# Interface mutations in a nanobody against a bacterial HEAT repeat protein

The target was a bacterial HEAT repeat domain-containing protein, or possibly one domain of it.

Target sequence: MKFKNAFAPTEDELREWAKDPDAEYPDEMSQDWDLILADFDMAPTLITLACEESPNRKFFISCLYILAGDCVRVGVRKAAIEKVENLFKLVPKDAPKDLQLWIKRSQILFEQPSSYEYQGWGYGDLAYNSDT

Starting nanobody, numbered sequentially like the target: QVQLVESGGGLVQAGGSLRLSCAASGFTVSDYIMHWYRQAPGKEREWVAAISLRRDEPHYADSVKGRFTISRDNAKNTVYLQMNSLKPEDTAVYYCNVIIKDELLSKVDYWGQGTQVTVSS

In silico complex, binder last:
Amino acid sequence: MKFKNAFAPTEDELREWAKDPDAEYPDEMSQDWDLILADFDMAPTLITLACEESPNRKFFISCLYILAGDCVRVGVRKAAIEKVENLFKLVPKDAPKDLQLWIKRSQILFEQPSSYEYQGWGYGDLAYNSDT
Amino acid sequence: QVQLVESGGGLVQAGGSLRLSCAASGFTVSDYIMHWYRQAPGKEREWVAAISLRRDEPHYADSVKGRFTISRDNAKNTVYLQMNSLKPEDTAVYYCNVIIKDELLSKVDYWGQGTQVTVSS
Repeated sequence: MKFKNAFAPTEDELREWAKDPDAEYPDEMSQDWDLILADFDMAPTLITLACEESPNRKFFISCLYILAGDCVRVGVRKAAIEKVENLFKLVPKDAPKDLQLWIKRSQILFEQPSSYEYQGWGYGDLAYNSDT
Repeated sequence: QVQLVESGGGLVQAGGSLRLSCAASGFTVSDYIMHWYRQAPGKEREWVAAISLRRDEPHYADSVKGRFTISRDNAKNTVYLQMNSLKPEDTAVYYCNVIIKDELLSKVDYWGQGTQVTVSS
């Protein structure tokens, strides 16, 4: 699949990509696509797609872990934390349990920033917590 | 005050080589994905190469694979594009680019002013 702009893909492009279990990252993104997409402007799209059934939905949750982790990774960014906490309001009450877990873990992280660890948050591996 | 300054462009005959430099200030090049883009007259800007943050791994557009090499020198805070076996279709303004997350974790896009590469047949 080709993206018009893989640095800022549309929700429809990401939804199409998410349906293909053999999908690969765009070449220009390599192993860094999750880092690129883990920003505040993409977060509503990531939440929407994390709520939809697809082979690749965990990728969107991994981006959300990276985003929350970045609030504390290089020092505590209180304004960023507040913006991410407002994103929790976008998550439906009946959202998948792994997305609800992202909220809970992020809240714990924001209360205890010293609990940050790079593999879980920086790589987003906590999204695969049942698989790790 | 993020700044990117490209240099090393010029006129070269087909089959020749050039090395472009992108000198960065206001951030550390090893902390971000660094990119080269190019824009030929009358065409949209196109991605050429990236060097990833993780694993320091290079990636290339199909049109330049095997001919171009991206690298970085962290001591000089500089990214390079070594261009070999140049073709007339490589004629373009070449831009260095970085995307940085601000204090609110929104992406901010930074570009250099570009350096002209002209490949004569």

All structures were predicted, and every outcome was computed from the modelled interface rather than measured.

## 1. Mutant S52F+R55V+L105W

S52F+R55V+L105W ranked far worse than the starting design and yielded no reliable complex. In CDR2, S52 and R55 had only grazed target Q31, whereas L105 in CDR3 had nestled among target L67, D70, C71, R77 and A80. Tryptophan may have been too large for that pocket, although the mutations were not tested separately.

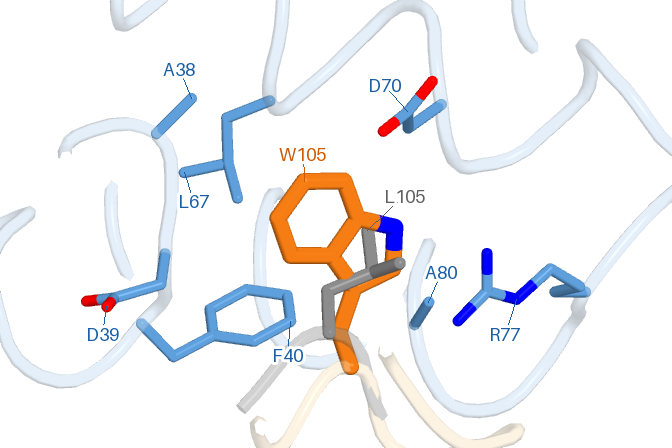
Binder L105W near target F40, L67, D70, R77 and A80, with the old side chain gray, the new one orange and target residues blue. Throughout, dashed lines are the polar contacts of just the one model drawn; the description keeps to bonds found in a majority of the models.

## 2. Mutant L53A

L53A raised predicted affinity and became the current lead. This CDR2 position hydrogen-bonded to target D32 through its backbone, so the bond survived the loss of leucine. Binder I33 gained packing against target M29, while binder E57 lost a hydrogen bond to target Q31. The smaller side chain may have let the loops settle more favorably.

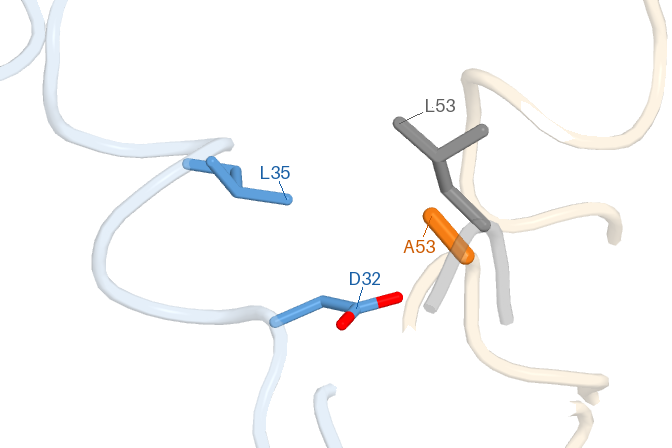
Binder L53A beside target D32 and L35.

## 3. Mutant S106N

S106N came out behind the current lead in the prediction. The CDR3 serine had hydrogen-bonded to target D41, but asparagine merely brushed target K83. Binder L104 also lost its packing against K83, and binder L105 its backbone hydrogen bond with target F40, suggesting that the neighboring residues had shifted.

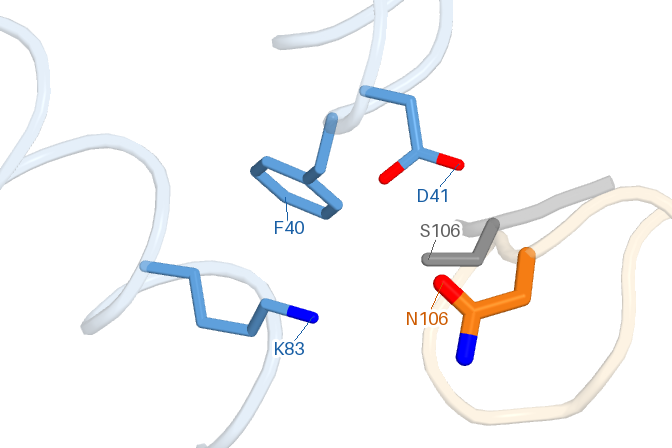
Binder S106N with target F40, D41 and K83.

## 4. Mutant R54K+D102E+K107G

R54K+D102E+K107G ranked far worse, with no dependable binding mode. R54 in CDR2 had formed a salt bridge with target D34 and hydrogen bonds to the backbone of target Q31 and G122. In CDR3, the D102 backbone had bonded to target R77, while K107 had paired with target D39 and bonded to the backbone of target F7 and I36. Lysine cannot reproduce arginine's bonding geometry and glycine has no side chain, so either could have contributed.

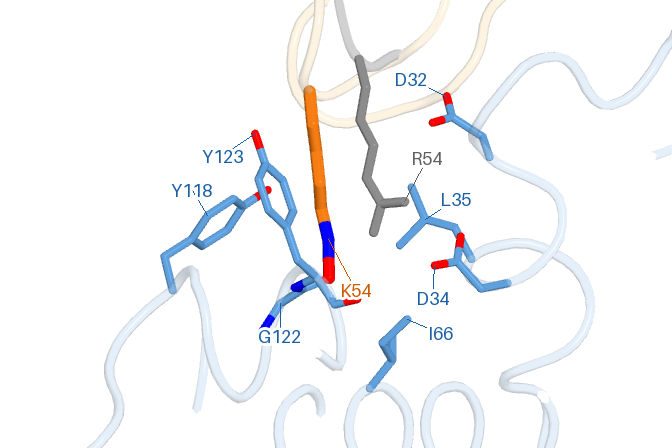
Binder R54K among target D34, L35, G122 and Y123.

## 5. Mutant S106G

Predicted affinity was far lower for S106G, which could not be placed on the target with confidence. Glycine removed the hydroxyl available to target D41 and probably also made CDR3 more flexible.

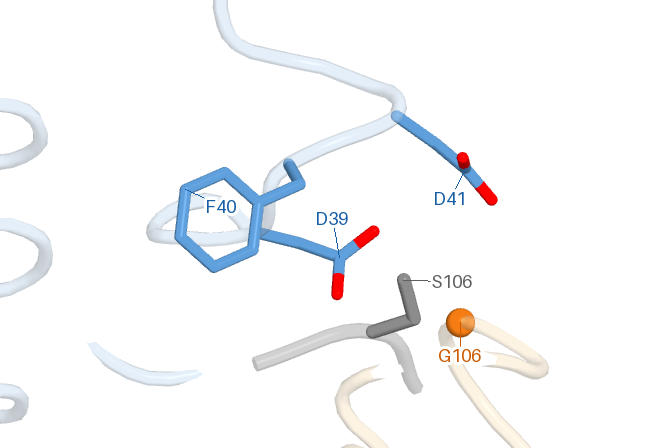
Binder S106G beside target D39, F40 and D41.

## 6. Mutant H59A

H59A ranked better and became the current lead, joining L53A. The CDR2 histidine had hydrogen-bonded to and rested against target S30, whereas alanine only skimmed target D27 and S30. The contacts did not explain the gain.

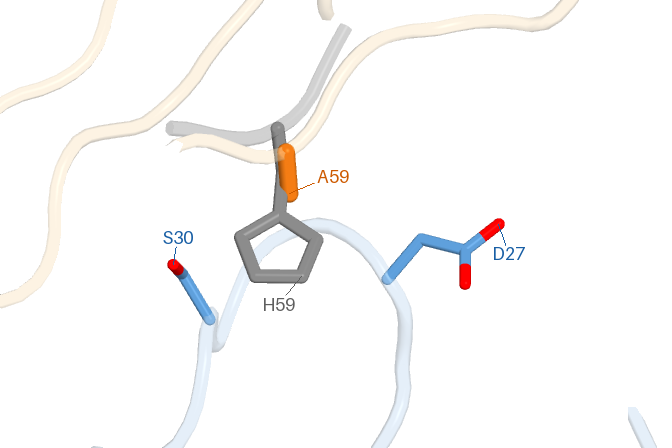
Binder H59A near target D27 and S30.

## 7. Mutant S106Y

S106Y left predicted affinity essentially unchanged and was not kept. Tyrosine gave up the hydrogen bond to target D41, but lay against target F40, D41 and K83 and hydrogen-bonded to K83. These contacts plausibly offset the loss, as asparagine and glycine had failed to do.

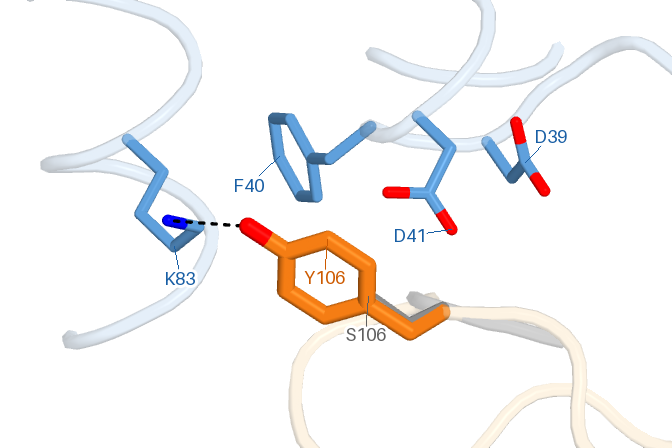
Binder S106Y with target F40, D41 and K83.

## 8. Mutant A53L

The reversion A53L ranked worse than the current lead. Leucine leaned on target L35, but its backbone no longer bonded to target D32. Despite some gains elsewhere, binder I33, H35 and E57 lost contacts along target E28 to S30. Alanine was thus preferred with either residue at binder position 59, perhaps because bulk displaced the surrounding loops.

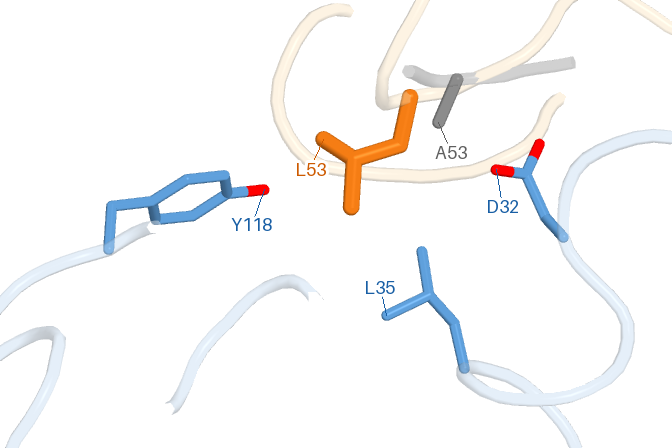
Binder A53L near target D32, L35 and Y118.

## 9. Mutant E103V

E103V ranked about level with the current lead and was not adopted. The CDR3 glutamate had formed a salt bridge with target R77, which valine scarcely reached. The bridge apparently added little, as often happens when charges are exposed to water.

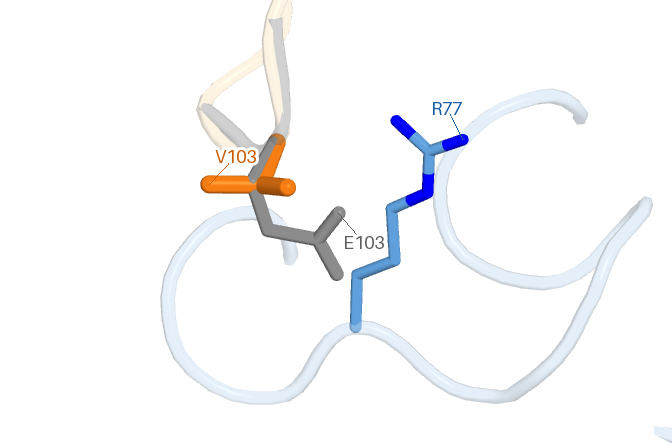
Binder E103V beside target R77.

## 10. Mutant H35L+L104E+L105Y

H35L+L104E+L105Y fell far behind in the prediction. In CDR1, L35 lost histidine's packing against target F7 and its hydrogen bond to the target E28 backbone. In CDR3, E104 gave up leucine's packing against target A79 and K83. Binder Y105 hydrogen-bonded to target R77, but lost contact with target L67, D70 and C71 and the backbone bond with target F40. Poorer hydrophobic fit was a likely cause, though no mutation was isolated.

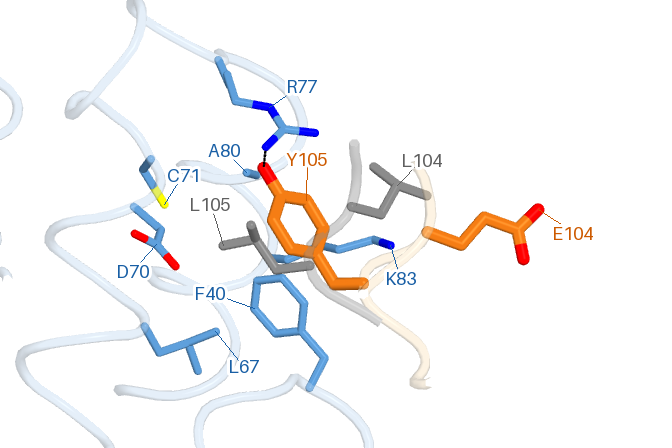
Binder L105Y+L104E among target F40, L67, C71, R77, A80 and K83.

## 11. Mutant S52R+I99P

Predicted affinity dropped sharply with S52R+I99P. In CDR2, R52 hydrogen-bonded to target S30, where serine had only rested, and pressed against target Q31 and D32. In CDR3, proline traded isoleucine's contact with target F7 for one with target I36. Binder I33, H35 and E57 lost contacts along target E28 to S30, and framework D62 approached the like-charged target D27. Either arginine's bulk or proline's constrained backbone could have shifted the nanobody.

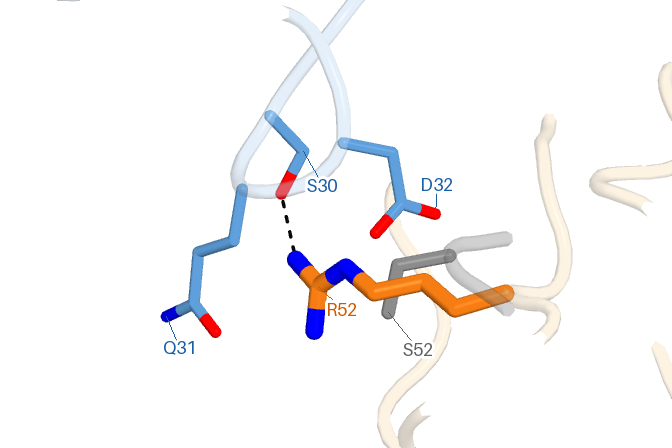
Binder S52R with target S30, Q31 and D32.

## 12. Mutant S52H+N97D+E103R

S52H+N97D+E103R ranked worse. Binder H52 spread over target M29, Q31 and D32 and bonded to the target S30 backbone, while binder E57 lost its own bond to S30. In CDR3, D97 lacked asparagine's faint contact with target F7, and R103 replaced the salt bridge to target R77 with a like charge. Crowding or repulsion may have outweighed the new contacts.

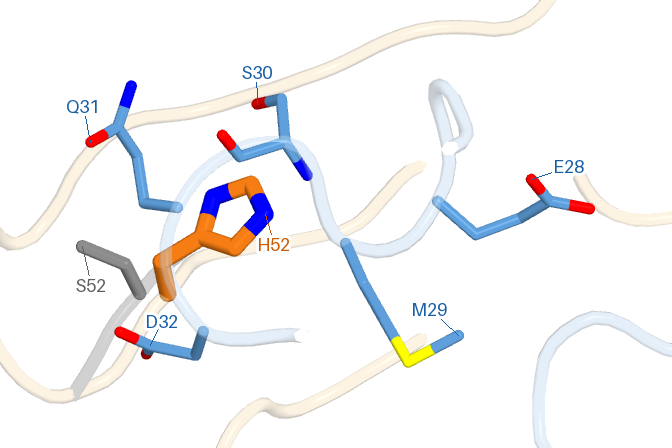
Binder S52H alongside target E28 to D32.

## 13. Mutant S106E

S106E came out far behind in the prediction. Glutamate exchanged the hydrogen bond to target D41 for a salt bridge with target K83, and binder L104 lost its packing against target A79 and K83. A negative charge near target D39 and D41 was probably also unfavorable.

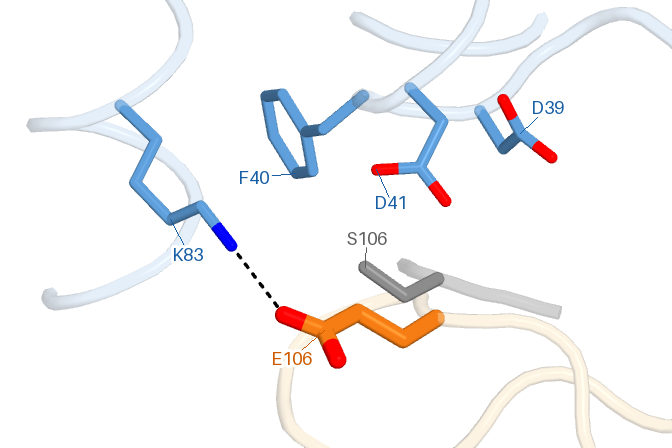
Binder S106E near target D39, D41 and K83.

## 14. Mutant I99V+D109F

Predicted affinity was higher with I99V+D109F, and both CDR3 mutations entered the current lead. Valine maintained isoleucine's contact with target F7, while phenylalanine added packing against F7 where aspartate had made no lasting contact. Binder K101 lost a hydrogen bond to the target L35 backbone. Better burial of F7 was a plausible explanation, but the credit could not be divided.

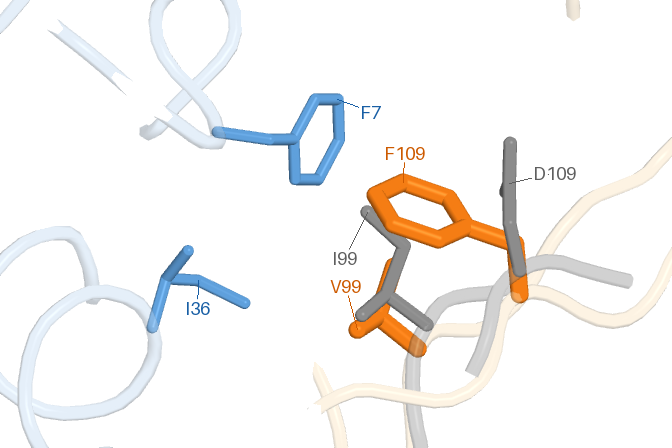
Binder I99V+D109F with target F7 and I36.

## 15. Mutant V99L

V99L ranked far worse than the current lead. Leucine still touched target F7, and some contacts were gained elsewhere, but binder S106 lost its bond to target D41 and binder K101 its packing against target D39. Unlike valine and isoleucine, leucine is not branched at the beta carbon, so it may have supported CDR3 differently.

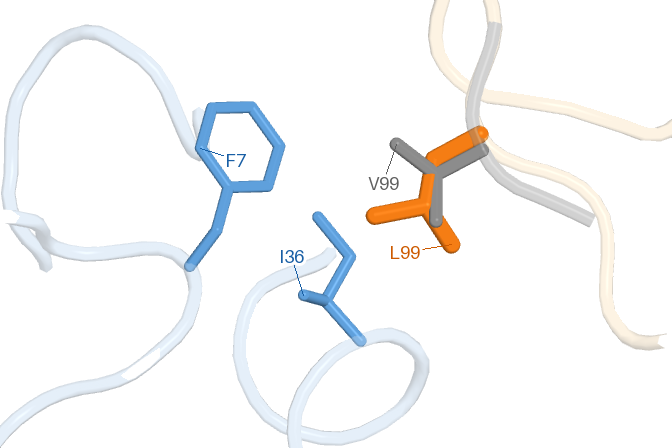
Binder V99L with target F7 and I36.

## 16. Mutant I33L+H35S+S52A

I33L+H35S+S52A came out ahead in the prediction and became the current lead. In CDR1, L33 preserved isoleucine's packing against target M29, D32 and I36, while S35 gave up histidine's contacts with target F7 and E28. Binder A52, like serine, only brushed target S30 to D32. Binder R54 gained a backbone bond to target D32, and binder A59 settled against target S30. Together, the mutations may have let CDR2 sit closer.

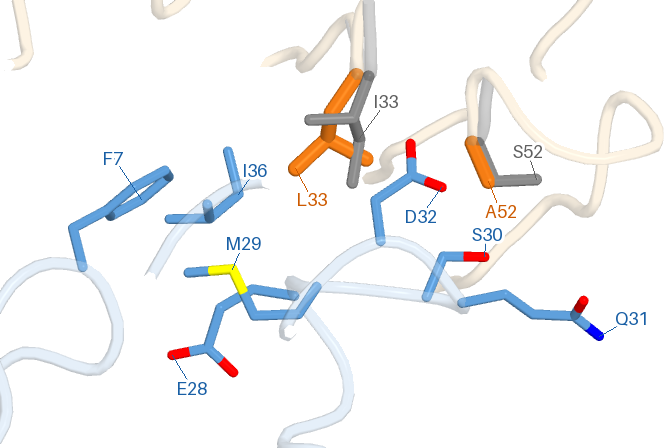
Binder I33L+S52A with target F7, E28 to D32 and I36.

## 17. Mutant L33I+A52S+R55G

Predicted affinity was far lower with L33I+A52S+R55G. Binder I33 contacted target F7 instead of D32, binder S52 moved against target Q31, and binder G55 lost arginine's hydrogen bond to Q31. Backbone bonds from binder E57 to target S30 and from binder D102 to target R77 also disappeared. Glycine may have loosened CDR2, but its effect was confounded with the reversions.

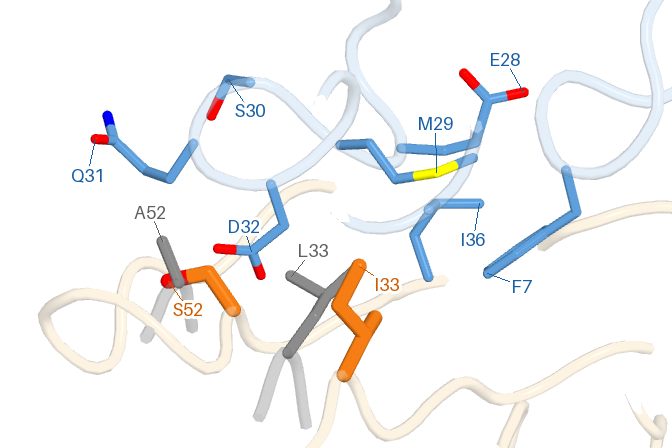
Binder L33I+A52S with target F7, E28 to D32 and I36.

## The final design and the target's preferences

The best design was mutant 16, carrying I33L+H35S+S52A+L53A+H59A+I99V+D109F. It ranked far better than the start, and its interface was predicted with confidence.

Final sequence: QVQLVESGGGLVQAGGSLRLSCAASGFTVSDYLMSWYRQAPGKEREWVAAIAARRDEPAYADSVKGRFTISRDNAKNTVYLQMNSLKPEDTAVYYCNVVIKDELLSKVFYWGQGTQVTVSS

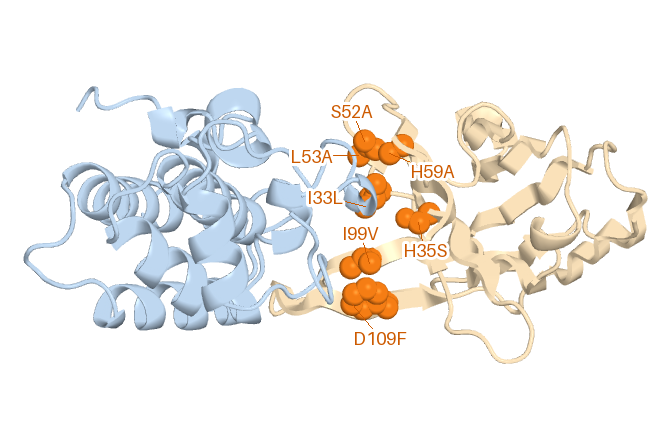
The final complex, with the target pale blue, the binder pale orange and side chains that differ from the start as orange spheres.

The predictions favored hydrophobic side chains of matching shape: binder L105 in the pocket lined by target L67, C71 and A80, L104 against target A79 and K83, L33 over target M29 and I36, and V99 with F109 around target F7. Binder R54, K101 and K107 supplied positive charges to target D34, D70 and D39, respectively, and binder R55 hydrogen-bonded to target Q31. Several of these positions were changed only in combination, and K101 not at all, so their importance was inferred from contacts.

Small residues were favored in CDR2, most clearly alanine at 53 and 59. Binder position 106 suited serine, which bonded to target D41, and tolerated tyrosine, while the salt bridge from binder E103 appeared dispensable. The predictions argued against leucine at binder positions 53 and 99, and against glycine, asparagine or glutamate at 106. Bulky residues at 52 and aromatic ones at 105 also appeared best avoided, although that evidence came only from combined mutations.